An arginine on a helix near the end of the target chain stood at the heart of this site, with acidic neighbours on one side and a run of nonpolar residues and a strand on the other. The target was an acyl-CoA thioesterase from Halieaceae, and the binder was an antibody Fv.

Target sequence: MPAFETTIKPRFYETDGLGHISNTVIPAWFEIGRTEFLQSLAGGPGARRRVWLTASIQIDYVAETFYGSDVSVRVTDVKVGNTSLTLFGELWQDGKLTARGSSVLVHMAGEGGGKAPVPDDIREAIAAQFA

Starting heavy and light chains: VH: EVQLQQSGAELVKPGASVKLSCTASGFTSSVILIHWVKQRPEQGLEWIGRIFPSDGHKKYDPKFQGKATITADTSSNTAYLQLSSLTSEDTAVYYCARNTPMDYWGQGTTLTVSS VL: DIVLTQSQKFMSTSVGDRVSVTCKASQNVGNRLAWYQQKPGQSPKALIYSASNRYSGVPDRFTGSGSGTDFTLTISNVQSEDLAEYFCQQYANGLLTFGGGTKLEIK

Every verdict on binding, like every structure, came from a prediction of the interface and was never measured. Numbering runs sequentially along each chain, and antibody residues are marked heavy or light.

At the start, that arginine, target R123, formed a salt bridge with heavy D55 and lay against heavy F52 and H57, all in CDR-H2. Heavy R50 paired with target E124, while heavy S54 and D55 hydrogen bonded to the backbone of target V80 and N82. From CDR-H1, heavy I32 rested on target I126 and F130.

The first mutant carried three heavy edits: S to Y at position 30, F to I at 52 and D to Y at 103. The predicted effect was strongly negative. Heavy S30 had hydrogen bonded to target D77, heavy F52 had covered target V80 and R123, and heavy D103 had grazed target F130. The mutant could not be placed reliably, so the starting design remained the reference, the best design so far.

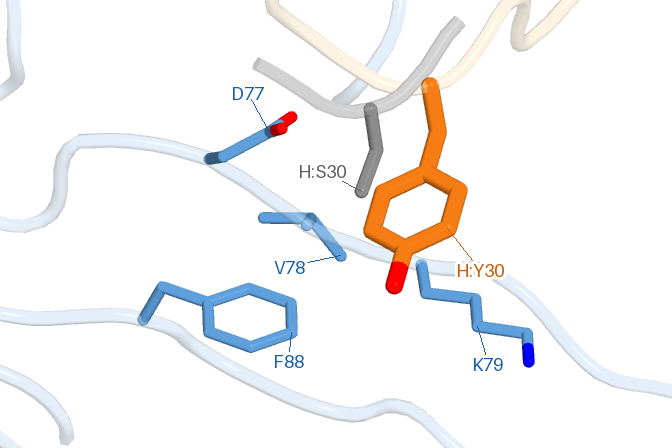
Heavy S to Y at position 30 is shown near target D77, K79 and F88, with the old side chain gray, the new one orange and the target blue. In every panel, a dashed line is a polar contact in that particular model; the text goes by what most predictions agree on, which may be fewer bonds.

Next came heavy S to T at position 29, heavy S to R at 54 and light Y to N at 49. The modelled interface deteriorated sharply, leaving no dependable pose. Of the three original residues, only heavy S54 had a steady contact. An arginine may not fit where a small hydroxyl met the target backbone, though that edit was not tested alone.

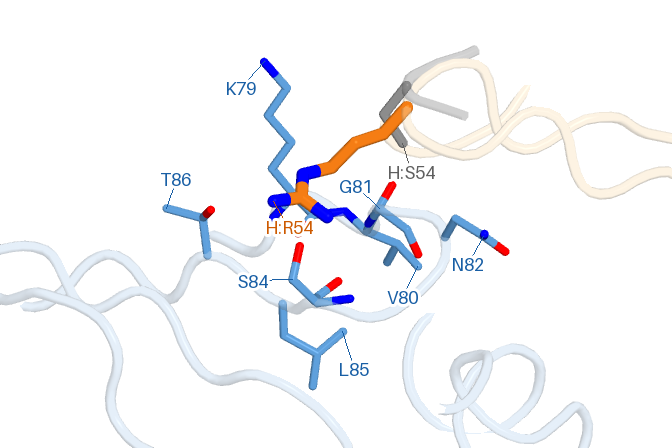
Heavy S to R at position 54 is laid onto the earlier pose beside target V80, G81 and N82.

A single edit, heavy L to R at position 33, was predicted to be very harmful. The leucine had rested on target A127, and the mutant found no convincing placement. An alanine's methyl group offers nothing to balance a charge, which probably made this a poor spot for a long, cationic side chain.

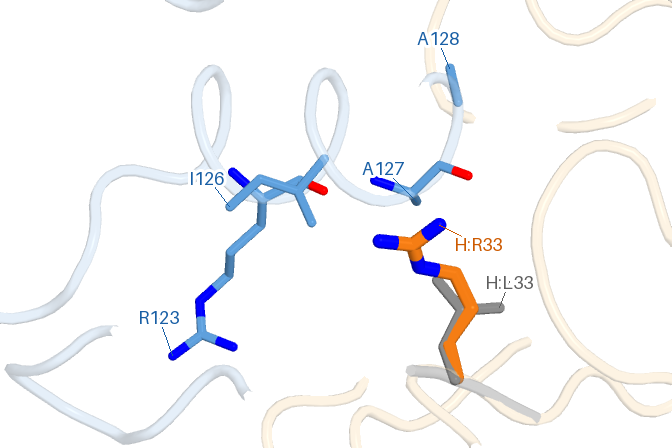
Heavy L to R at position 33 is overlaid on the earlier pose near target R123, I126 and A127.

With heavy S to G at position 30, heavy H to Y at 57 and light R to H at 32, the antibody was expected to be a much weaker binder. These edits replaced two hydrogen bonding partners of target acids, heavy S30 at target D77 and heavy H57 at target D120. Light R32 had no regular partner. The new pose was too uncertain to interpret.

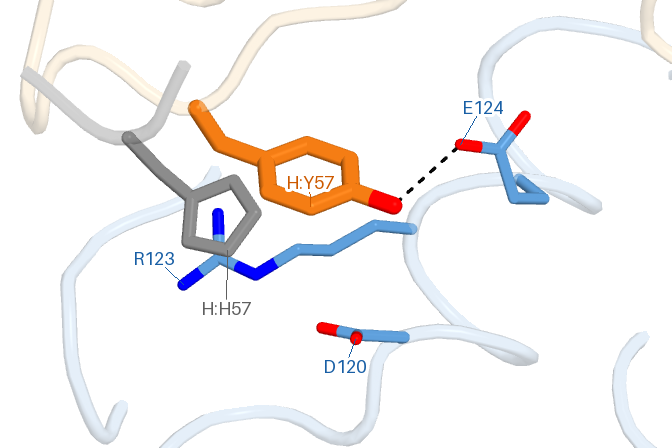
Heavy H to Y at position 57 appears with target D120, R123 and E124.

Heavy N to L at position 99, heavy T to W at 100 and light Y to M at 49 were together expected to hurt badly. The two CDR-H3 residues had only brushed the target, around A127, A128 and F130, and the light framework tyrosine had made no steady contact. Added bulk may have crowded the helix, but no trustworthy pose emerged to confirm it.

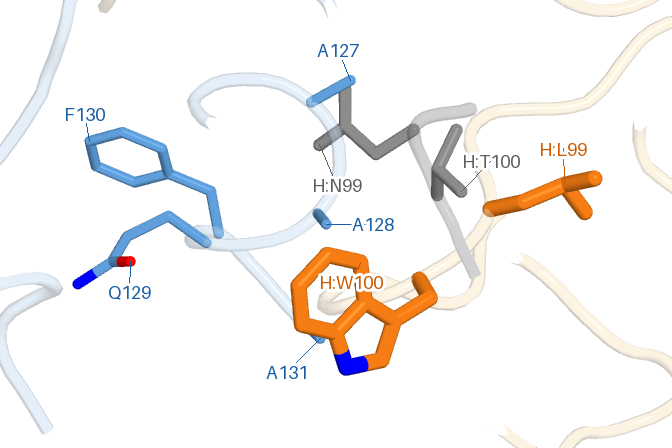
Heavy N to L at position 99 and T to W at 100 are laid onto the earlier pose by target A127, A128 and F130.

Another mutant of the starting design combined heavy S to L at position 30, F to W at 52 and M to L at 102. The modelled interface improved, and this became the reference. Heavy L30 held target D77 through a backbone hydrogen bond and nestled against target K79 and F88, whose hydrocarbon stem and ring suit a leucine. The larger ring of heavy W52 kept target V80 and R123 and reached A127. Nearby, heavy S29 gained a hydrogen bond to target D77 and heavy V31 met target V78 and I126, while heavy I32 left target F130. Heavy L102 had no steady contact, so the other two edits were the likelier contributors.

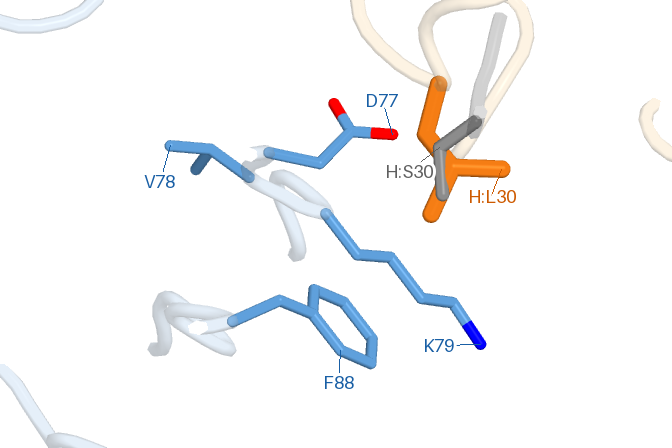
Heavy S to L at position 30 is drawn with target D77, V78, K79 and F88.

For heavy T to N at position 100, the predicted effect was positive, and the edit was kept. Threonine had skimmed target E124, A127 and A128, whereas asparagine settled against A127. A modest side chain that branches farther from the backbone may have fitted the helix more closely.

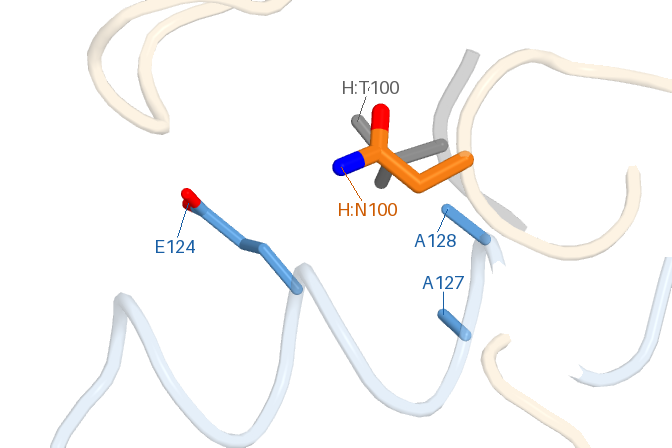
Heavy T to N at position 100 is shown with target E124, A127 and A128.

Heavy P to I at position 53, light L to V at 33 and light G to S at 94 were predicted to be helpful as a set, and all joined the reference. The first two positions had no steady target contact, and light 94 grazed target E124 both before and after. Heavy W52 newly reached target I126, perhaps because replacing the adjacent proline let the loop adjust. The edited residues' own contacts did not explain the gain.

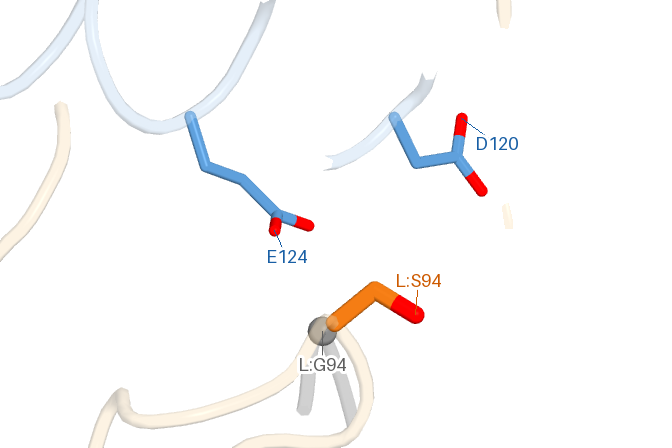
Light G to S at position 94 appears beside target D120 and E124.

On its own, heavy L to P at position 33 was expected to hurt, and the reference stood. Leucine had pressed against target A127, which the shorter proline scarcely reached, and no new contact made up for it.

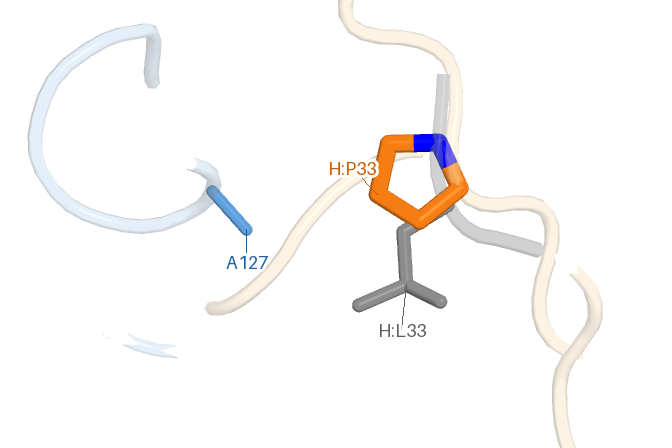
Heavy L to P at position 33 is drawn with target A127.

Three heavy edits followed: W to F at position 52, D to E at 55 and D to P at 103. The modelled interface deteriorated greatly. Heavy F52 retained only target R123 of the tryptophan's partners. Heavy E55 kept the salt bridge but lost the backbone hydrogen bond to target N82, possibly because of its extra length, and heavy P103 gave up a faint touch on target A131. Heavy S54 and N100 also lost their holds, which gains such as a hydrogen bond from light S94 to target E124 did not offset.

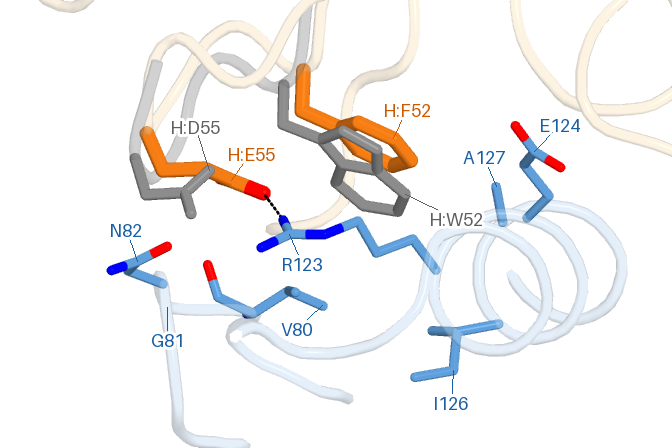
Heavy W to F at position 52 and D to E at 55 are shown with target V80, N82, R123, I126 and A127.

The mutant with heavy L to R at position 30, heavy W to F at 52 and light N to S at 93 was expected to be a far weaker binder. Heavy R30 kept the leucine's packing and traded its backbone hydrogen bond for a salt bridge with target D77, while light 93 stayed out of steady contact. Heavy F52 again lacked target V80, I126 and A127, heavy S54 again lost its hydrogen bond, and heavy R50 parted from target E124. The repeated pattern pointed to the missing tryptophan without proving it responsible.

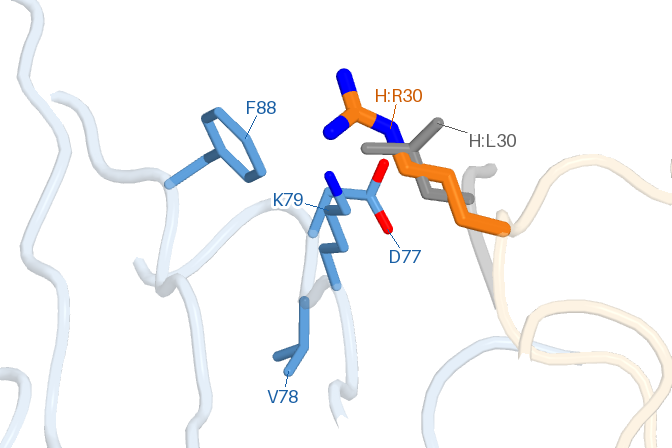
Heavy L to R at position 30 appears with target D77, K79 and F88.

Light A to S at position 92 was predicted to be harmless, with about the same result as the reference, and was not kept. Neither side chain steadily engaged the target.

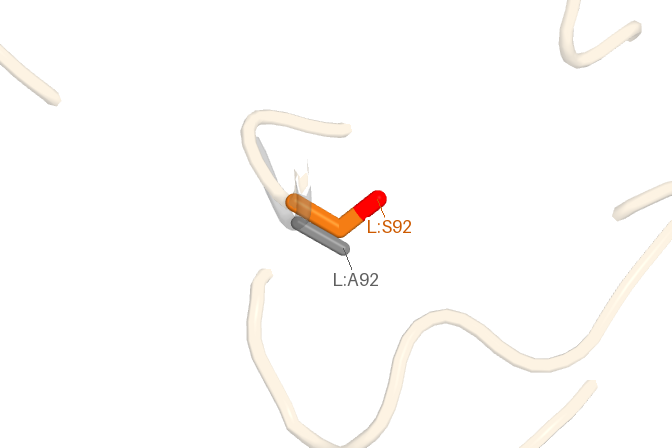
Light A to S at position 92 is shown with no target residue close enough to draw.

For heavy L to Y at position 30, W to Y at 52 and D to S at 55, the predicted effect was strongly negative. No reliable pose remained, and the reference was unchanged. Replacing two well-packed side chains along with the acid that paired with target R123 plausibly removed too much at once.

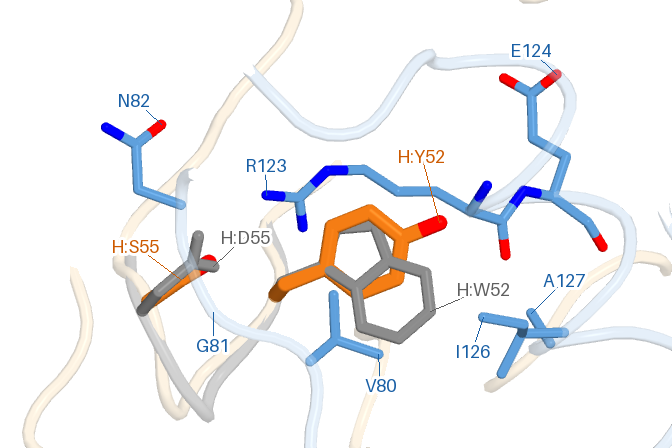
Heavy W to Y at position 52 and D to S at 55 are overlaid on the earlier pose near target V80, N82 and R123.

Heavy L to P at position 33 returned alongside heavy N to V at 99 and light R to Y at 32. The combination was expected to help and became the reference. Heavy P33 again only brushed target A127, heavy 99 and 100 stopped packing there, and light 32 still had no steady partner. However, heavy R98 now hydrogen bonded to the backbone of target A127, and heavy P101 and L102 met target A128 and A131. Since the proline alone was unfavorable, its companions probably helped CDR-H3 find this new arrangement.

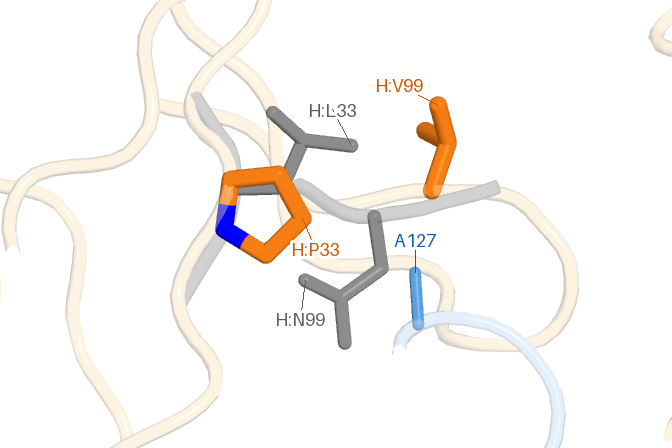
Heavy N to V at position 99 and L to P at 33 are shown near target A127, with the old binder laid onto the new pose.

That mutant was the best overall, with a confidently modelled interface, and was expected to be a much stronger binder than the start.

Final heavy and light chains: VH: EVQLQQSGAELVKPGASVKLSCTASGFTSLVIPIHWVKQRPEQGLEWIGRIWISDGHKKYDPKFQGKATITADTSSNTAYLQLSSLTSEDTAVYYCARVNPLDYWGQGTTLTVSS VL: DIVLTQSQKFMSTSVGDRVSVTCKASQNVGNYVAWYQQKPGQSPKALIYSASNRYSGVPDRFTGSGSGTDFTLTISNVQSEDLAEYFCQQYANSLLTFGGGTKLEIK

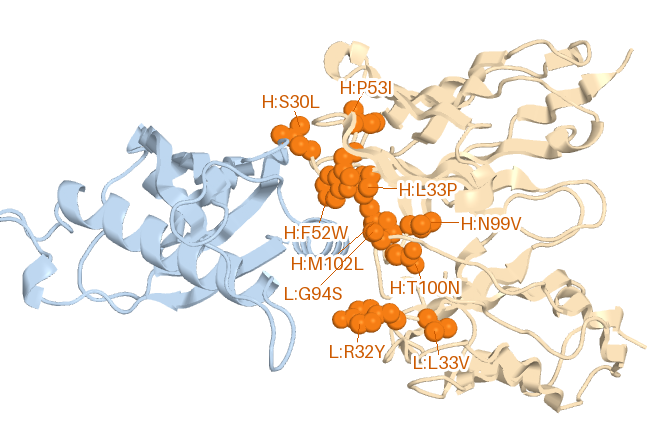
The whole final complex has the target in pale blue, the binder in pale orange and side chains that differ from the start as orange spheres.

The predictions favored an interface carried by the heavy chain. Its nonpolar core was a leucine at heavy 30 against target K79 and F88, a valine at heavy 31 against target V78, I126 and F130, and a tryptophan at heavy 52 spanning strand and helix. Around it, they favored matched charges: heavy D55 for target R123, heavy R50 for target E124 and heavy K59 for target D120. Short polar side chains at heavy 54 and 55 met the target backbone, as did heavy R98, while nonpolar heavy 101 and 102 covered target A128 and A131.

They disfavored arginine at heavy 33, and proline there without accompanying edits. Less certainly, because the edits came in groups, they argued against shrinking heavy W52, replacing heavy D55 or H57, and putting bulky side chains at heavy 54 or 100.